# A nanobody against a helical patch of a response regulator domain

A phenylalanine, flanked by leucine and several acidic side chains, stands out on a helical surface of a response regulatory domain-containing protein from Sphingobacteriaceae. That surface is the site addressed by this nanobody. All structures and binding outcomes here are computed, and none has been measured experimentally.

Target sequence: MEKKVAVLEDDQDIRELVEFILSEAGFEVISYDRVARFWAGLRKAKPDLFLLDIMLPDGNGLDICKKLRSAQDTANIPIVVMSAAYDDVGSECVGSEFLKKPFNVSDLISRVQRLISEVGKKNR

Starting nanobody: QVQLQESGGGLVQAGGSLRLSCAASGNPSETRVIGWYRQAPGKEREFVAAILYSGITLYADSVKGRFTISRDNAKNTVYLQMNSLKPEDTAVYYCASALGKYWGQGTQVTVSS

Numbering is sequential along each chain and follows no antibody scheme. In the starting model, nanobody residues V33, F47, A50, L58 and L99 surround target F20. To one side, nanobody R32 pairs with target D13 and E16; to the other, framework Y37 hydrogen-bonds to target E24. Every change is made in the nanobody, and each design is compared with the reference, the best design up to that point.

## CDR1 and CDR2 near target D13

The first design combines R32K, V33E and S54F. R32 forms salt bridges with target D13 and E16 and packs on Q12, V33 packs on target E16 and F20, and S54 grazes D13. Together the changes are predicted to impair binding, and no reliable pose emerges. A glutamate beside target E16 may be repelled, although the three effects cannot be separated.

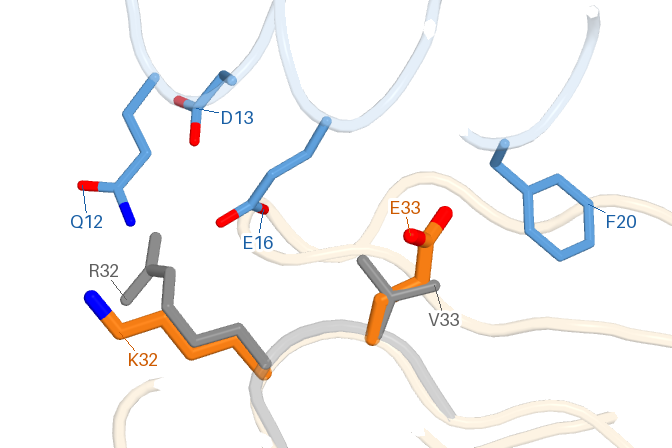
V33E and R32K laid onto the reference pose near target Q12, D13, E16 and F20, with old side chains gray, new ones orange and target residues blue. Here and below, any dashes link polar atoms that lie close in one sampled model; a bond that most other predictions lack is treated as absent in the text.

S54G alone removes the hydroxyl-bearing side chain that skims target D13. This variant is predicted to bind much better and becomes the reference. G54 still hardly meets D13, but nearby I56 now packs on target L17. Glycine may let the loop settle differently, though the contacts explain little of so large a gain.

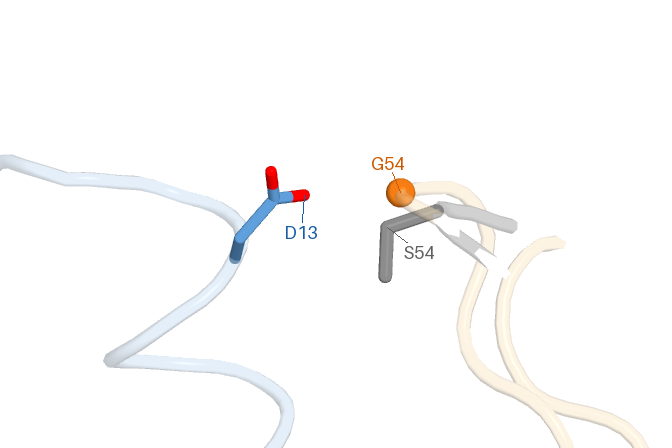
S54G beside target D13.

## CDR3 near target S23 and E24

G100R puts a long, positive side chain where glycine makes no lasting contact. Predicted binding rises, and the change is carried forward. R100 forms a salt bridge with target E24 and hydrogen bonds to S23, including its backbone. Arginine's reach and multiple hydrogen-bond donors probably let it serve both residues at once.

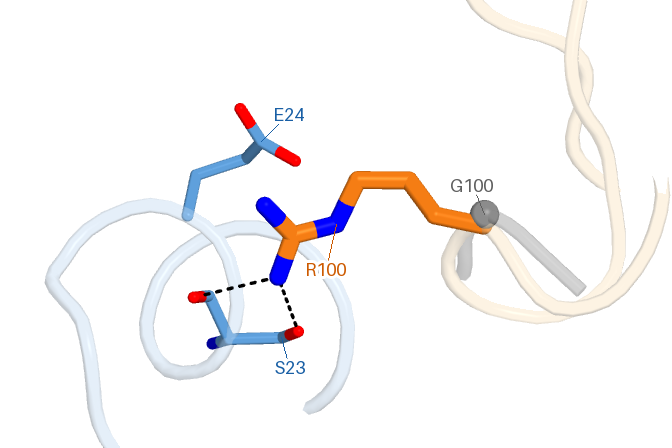
G100R with target S23 and E24.

## The hydrophobic center and its charged flanks

L58S replaces a CDR2 leucine that packs on target L17 and F20. As a result, predicted affinity decreases sharply, and the model finds no dependable pose. Serine is presumably too short and polar to cover these two hydrophobic side chains.

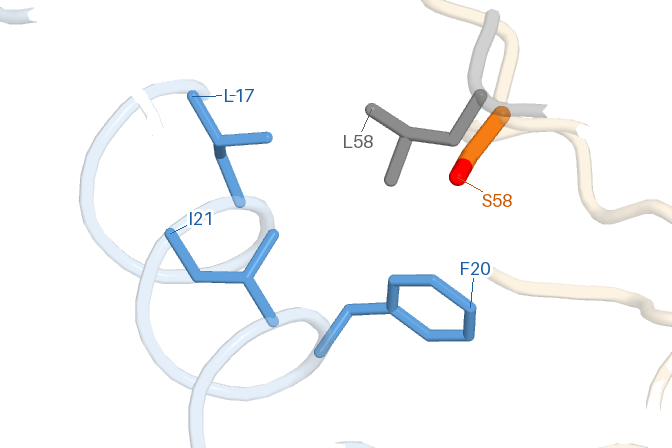
L58S near target L17, F20 and I21.

R100S shortens the residue that bonds to target S23 and E24. The target is then expected to be bound less well than by the reference. S100 only brushes E24, and the loss of the salt bridge and hydrogen bonds is the likely cause.

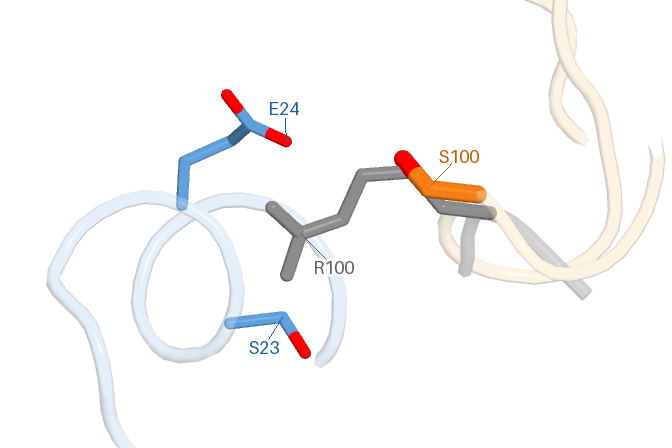
R100S with target S23 and E24.

On the opposite flank, R32H replaces an arginine that now packs on target Q12 and E16 and forms a salt bridge with E16. There is reason to expect weaker binding. H32 makes a hydrogen bond to E16, but the salt bridge goes, as does the packing of I56 on target L17. A shorter, mostly neutral side chain seems only a partial substitute.

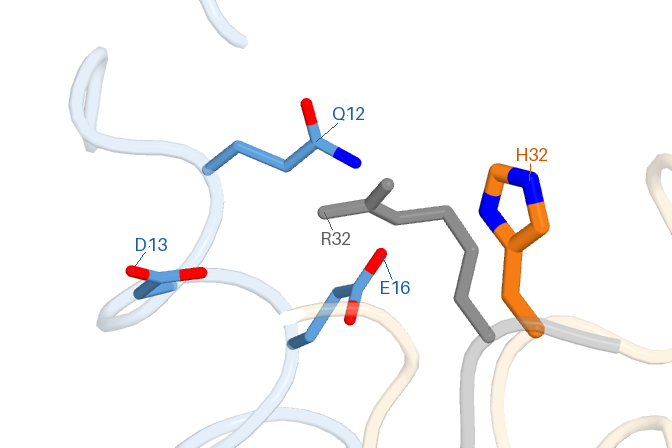
R32H near target Q12, D13 and E16.

R32I exchanges the same arginine, with its contacts to target Q12 and E16, for a branched hydrocarbon. The change greatly impairs predicted binding and leaves the pose uncertain. Isoleucine offers neither charge nor a side-chain hydrogen bond, which may explain why it fares worse than histidine against this acidic patch.

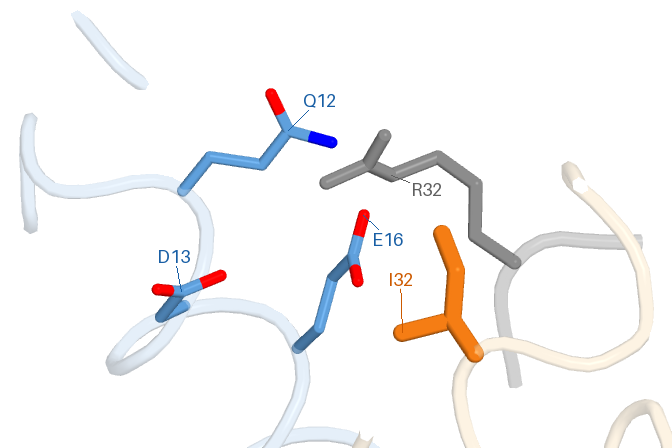
R32I near target Q12, D13 and E16.

A50L enlarges an alanine that packs on target F20. The variant probably binds far worse, and no convincing pose is found. Both residues are hydrophobic, so size is the likely problem: the ring of F20 appears to leave room for little more than a methyl group.

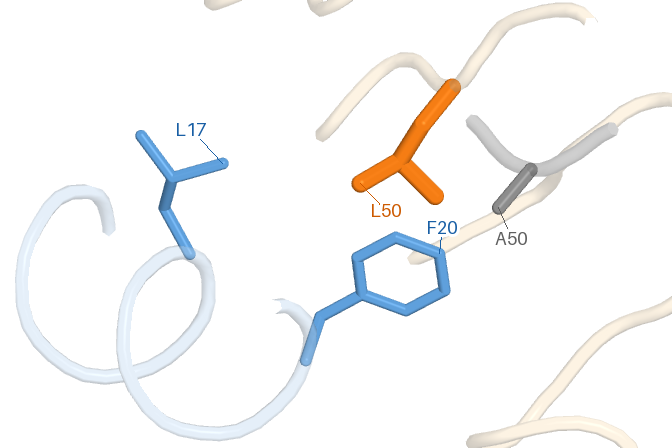
A50L near target L17 and F20.

## CDR2 and its neighboring loops

The next design combines Y53R, G54H and L58I. Y53 grazes target E16, G54 grazes D13, and L58 packs on L17 and F20. Predicted binding drops steeply. H54 packs on and hydrogen-bonds to D13, but R53 finds no steady partner and I58 keeps only F20. The contacts of I56 with target L17 and V33 with target E16 also vanish. One new hydrogen bond apparently cannot repay so much lost packing, though no single change can be blamed.

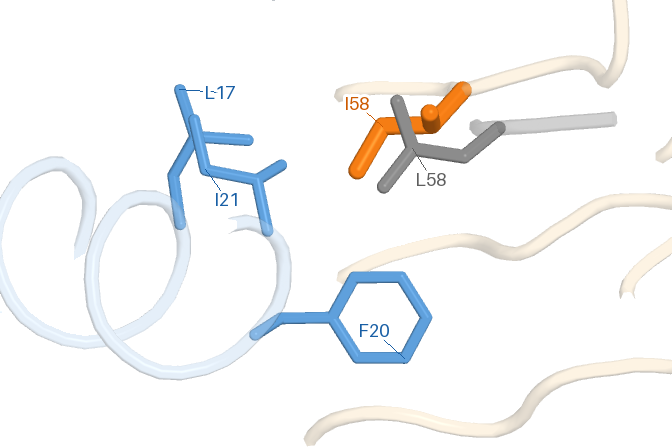
L58I near target L17, F20 and I21.

In CDR3, R100M replaces the partner of target S23 and E24 with a long, uncharged residue. Computed affinity decreases greatly. M100 makes only glancing contact with either, suggesting that length is of little use without arginine's charged, hydrogen-bonding tip.

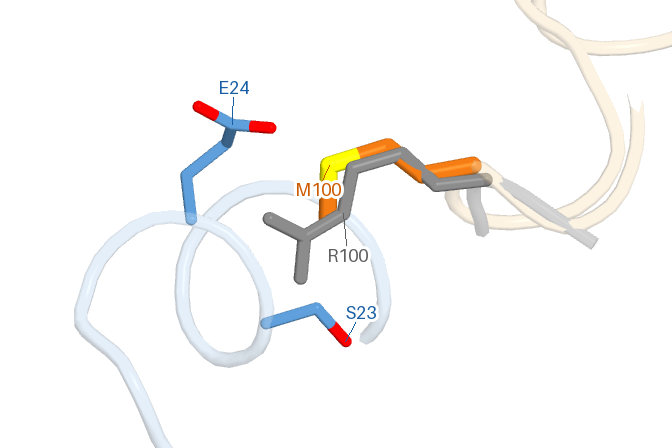
R100M with target S23 and E24.

G54T, I56Y and R100T together alter the light contact with target D13, the packing on L17 and the bonds to S23 and E24. The target is expected to be bound much less well, and the pose is unresolved. Losing R100 is unfavorable in other designs, and added bulk in CDR2 may compound the loss.

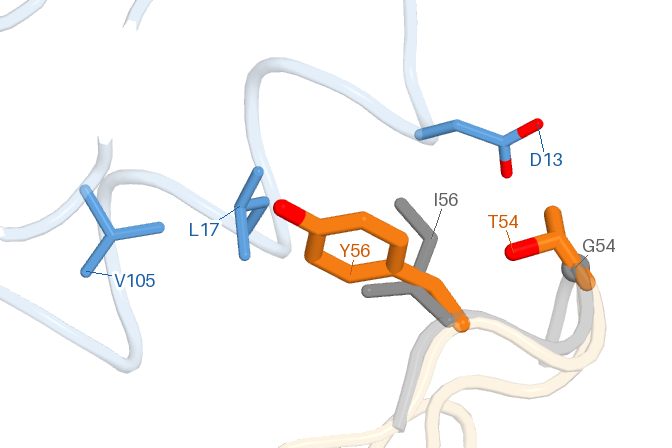
I56Y and G54T laid onto the reference pose near target D13, L17 and V105.

Another design joins R32H, G54Y and L99N. R32 contacts target Q12 and E16, G54 skims D13, and L99 packs on E19, F20 and S23. There is reason to expect far weaker binding, with no trustworthy pose. R32H alone is less damaging, so one or both of the other changes probably add to the cost.

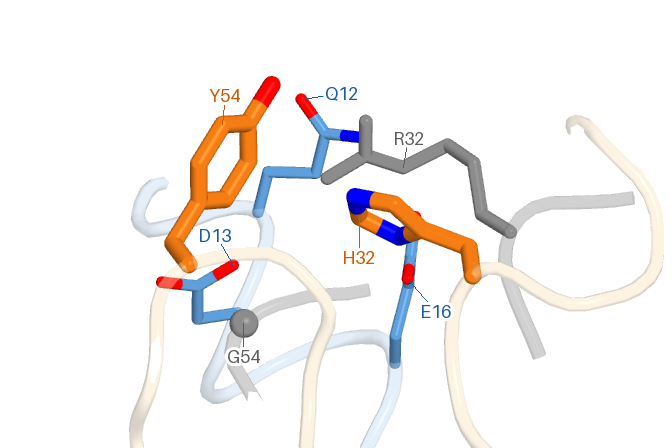
R32H and G54Y near target Q12, D13 and E16.

A50S, L52M and R100K all look conservative. A50 packs on target F20, L52 packs on E16 and L17, and R100 bonds to S23 and E24. The combination severely impairs predicted binding. S50 retains F20, but M52 trades E16 and L17 for F20, and L99 loses that ring. K100 keeps the E24 salt bridge without the S23 hydrogen bonds. Several small losses may be adding up.

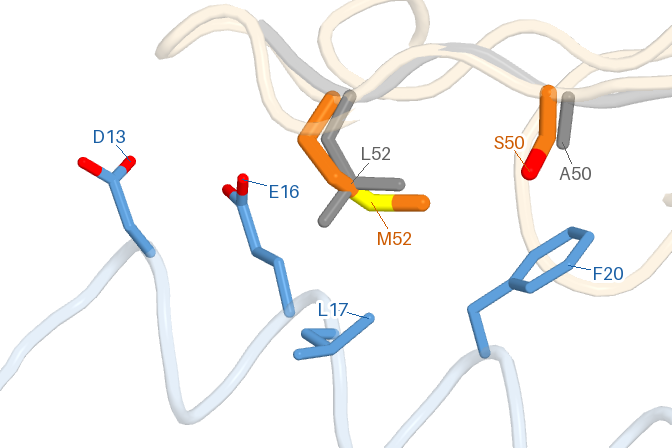
L52M and A50S near target D13, E16, L17 and F20.

L52R introduces a positive charge where leucine packs on target E16 and L17. The variant probably binds much worse, and the model cannot place it reliably. Despite the acidic neighbors, this position seems to need compact hydrophobic packing more than another charge.

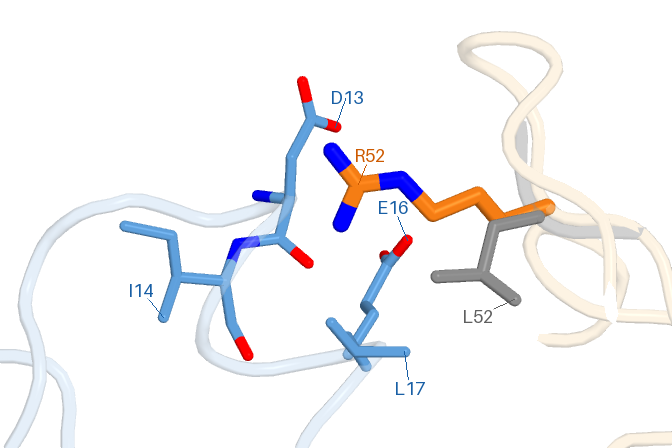
L52R laid onto the reference pose near target D13, I14, E16 and L17.

L52I, G54S and T57P arrive together. L52 packs on target E16 and L17, G54 grazes D13, and T57 has no steady contact. Predicted binding rises, and this design becomes the reference. I52 keeps both contacts and adds D13, which S54 now hydrogen-bonds and I56 also packs against. The Y53 backbone gains a hydrogen bond to target E16, while R32 leaves Q12. P57 has no steady contact but may stiffen the loop. Credit cannot be divided, yet the return of serine suggests that the preference at 54 depends on its neighbors.

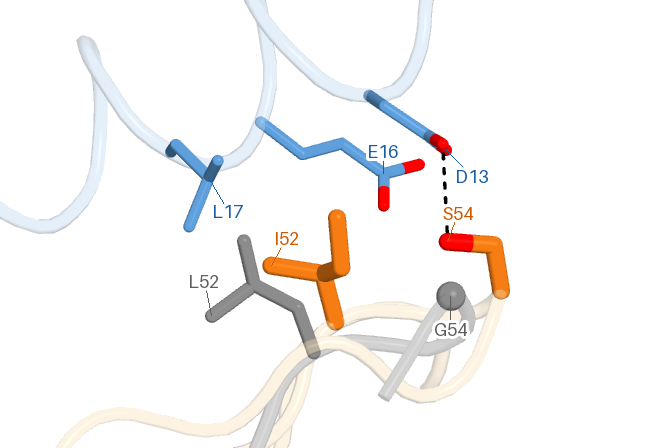
L52I and G54S with target D13, E16 and L17.

L99G removes a CDR3 side chain that now packs on target F20 and S23. Predicted affinity holds roughly level, and the reference keeps its leucine. G99 only skims S23, and R100 loses its hydrogen bond to that residue's backbone. The contacts do not explain why these losses cost so little.

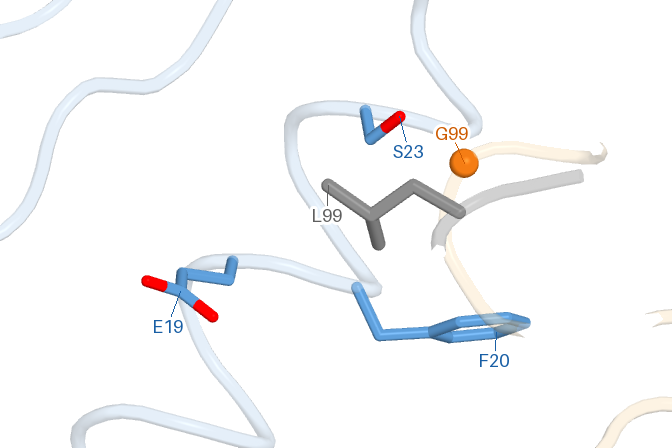
L99G near target E19, F20 and S23.

V33Y, S54Y and I56Y introduce aromatic rings where V33 packs on target E16 and F20, S54 hydrogen-bonds to D13, and I56 packs on D13 and L17. The target is expected to be bound far less well than by the reference, and no credible pose appears. Crowding is plausible, though its source is not isolated.

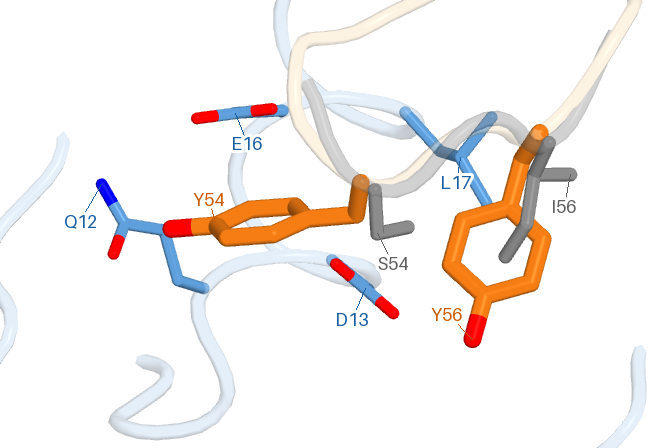
I56Y and S54Y laid onto the reference pose near target Q12, D13, E16 and L17.

## The interface as a whole

The best design carries L52I, T57P and G100R, with position 54 back at its original serine. It is predicted to bind far better than the starting nanobody, and its interface is modelled with confidence.

Final nanobody: QVQLQESGGGLVQAGGSLRLSCAASGNPSETRVIGWYRQAPGKEREFVAAIIYSGIPLYADSVKGRFTISRDNAKNTVYLQMNSLKPEDTAVYYCASALRKYWGQGTQVTVSS

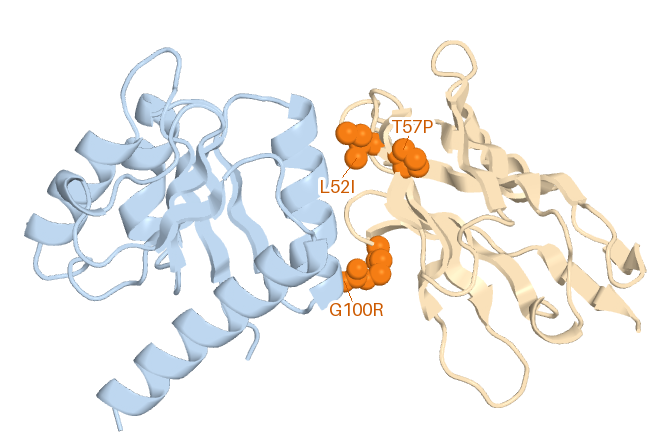
The final complex, with the target pale blue, the nanobody pale orange and side chains that differ from the start as orange spheres.

The predictions favor a closely fitted hydrophobic center between two arginines. Target L17 and F20 are covered by nanobody V33, F47, A50, I52, I56 and L58, with a small residue preferred at 50, a branched hydrophobic one at 52 and leucine at 58. L99 also touches F20 but appears dispensable. On the flanks, R32 pairs with target E16, and R100 engages target S23 and E24, the latter alongside Y37. Position 54 does best with glycine or serine, depending on the surrounding loop.

The predictions argue against replacing either arginine, enlarging 50, placing arginine at 52 or making 58 small and polar. Large rings at 33, 54 and 56 also look risky, although they appear only in combined changes.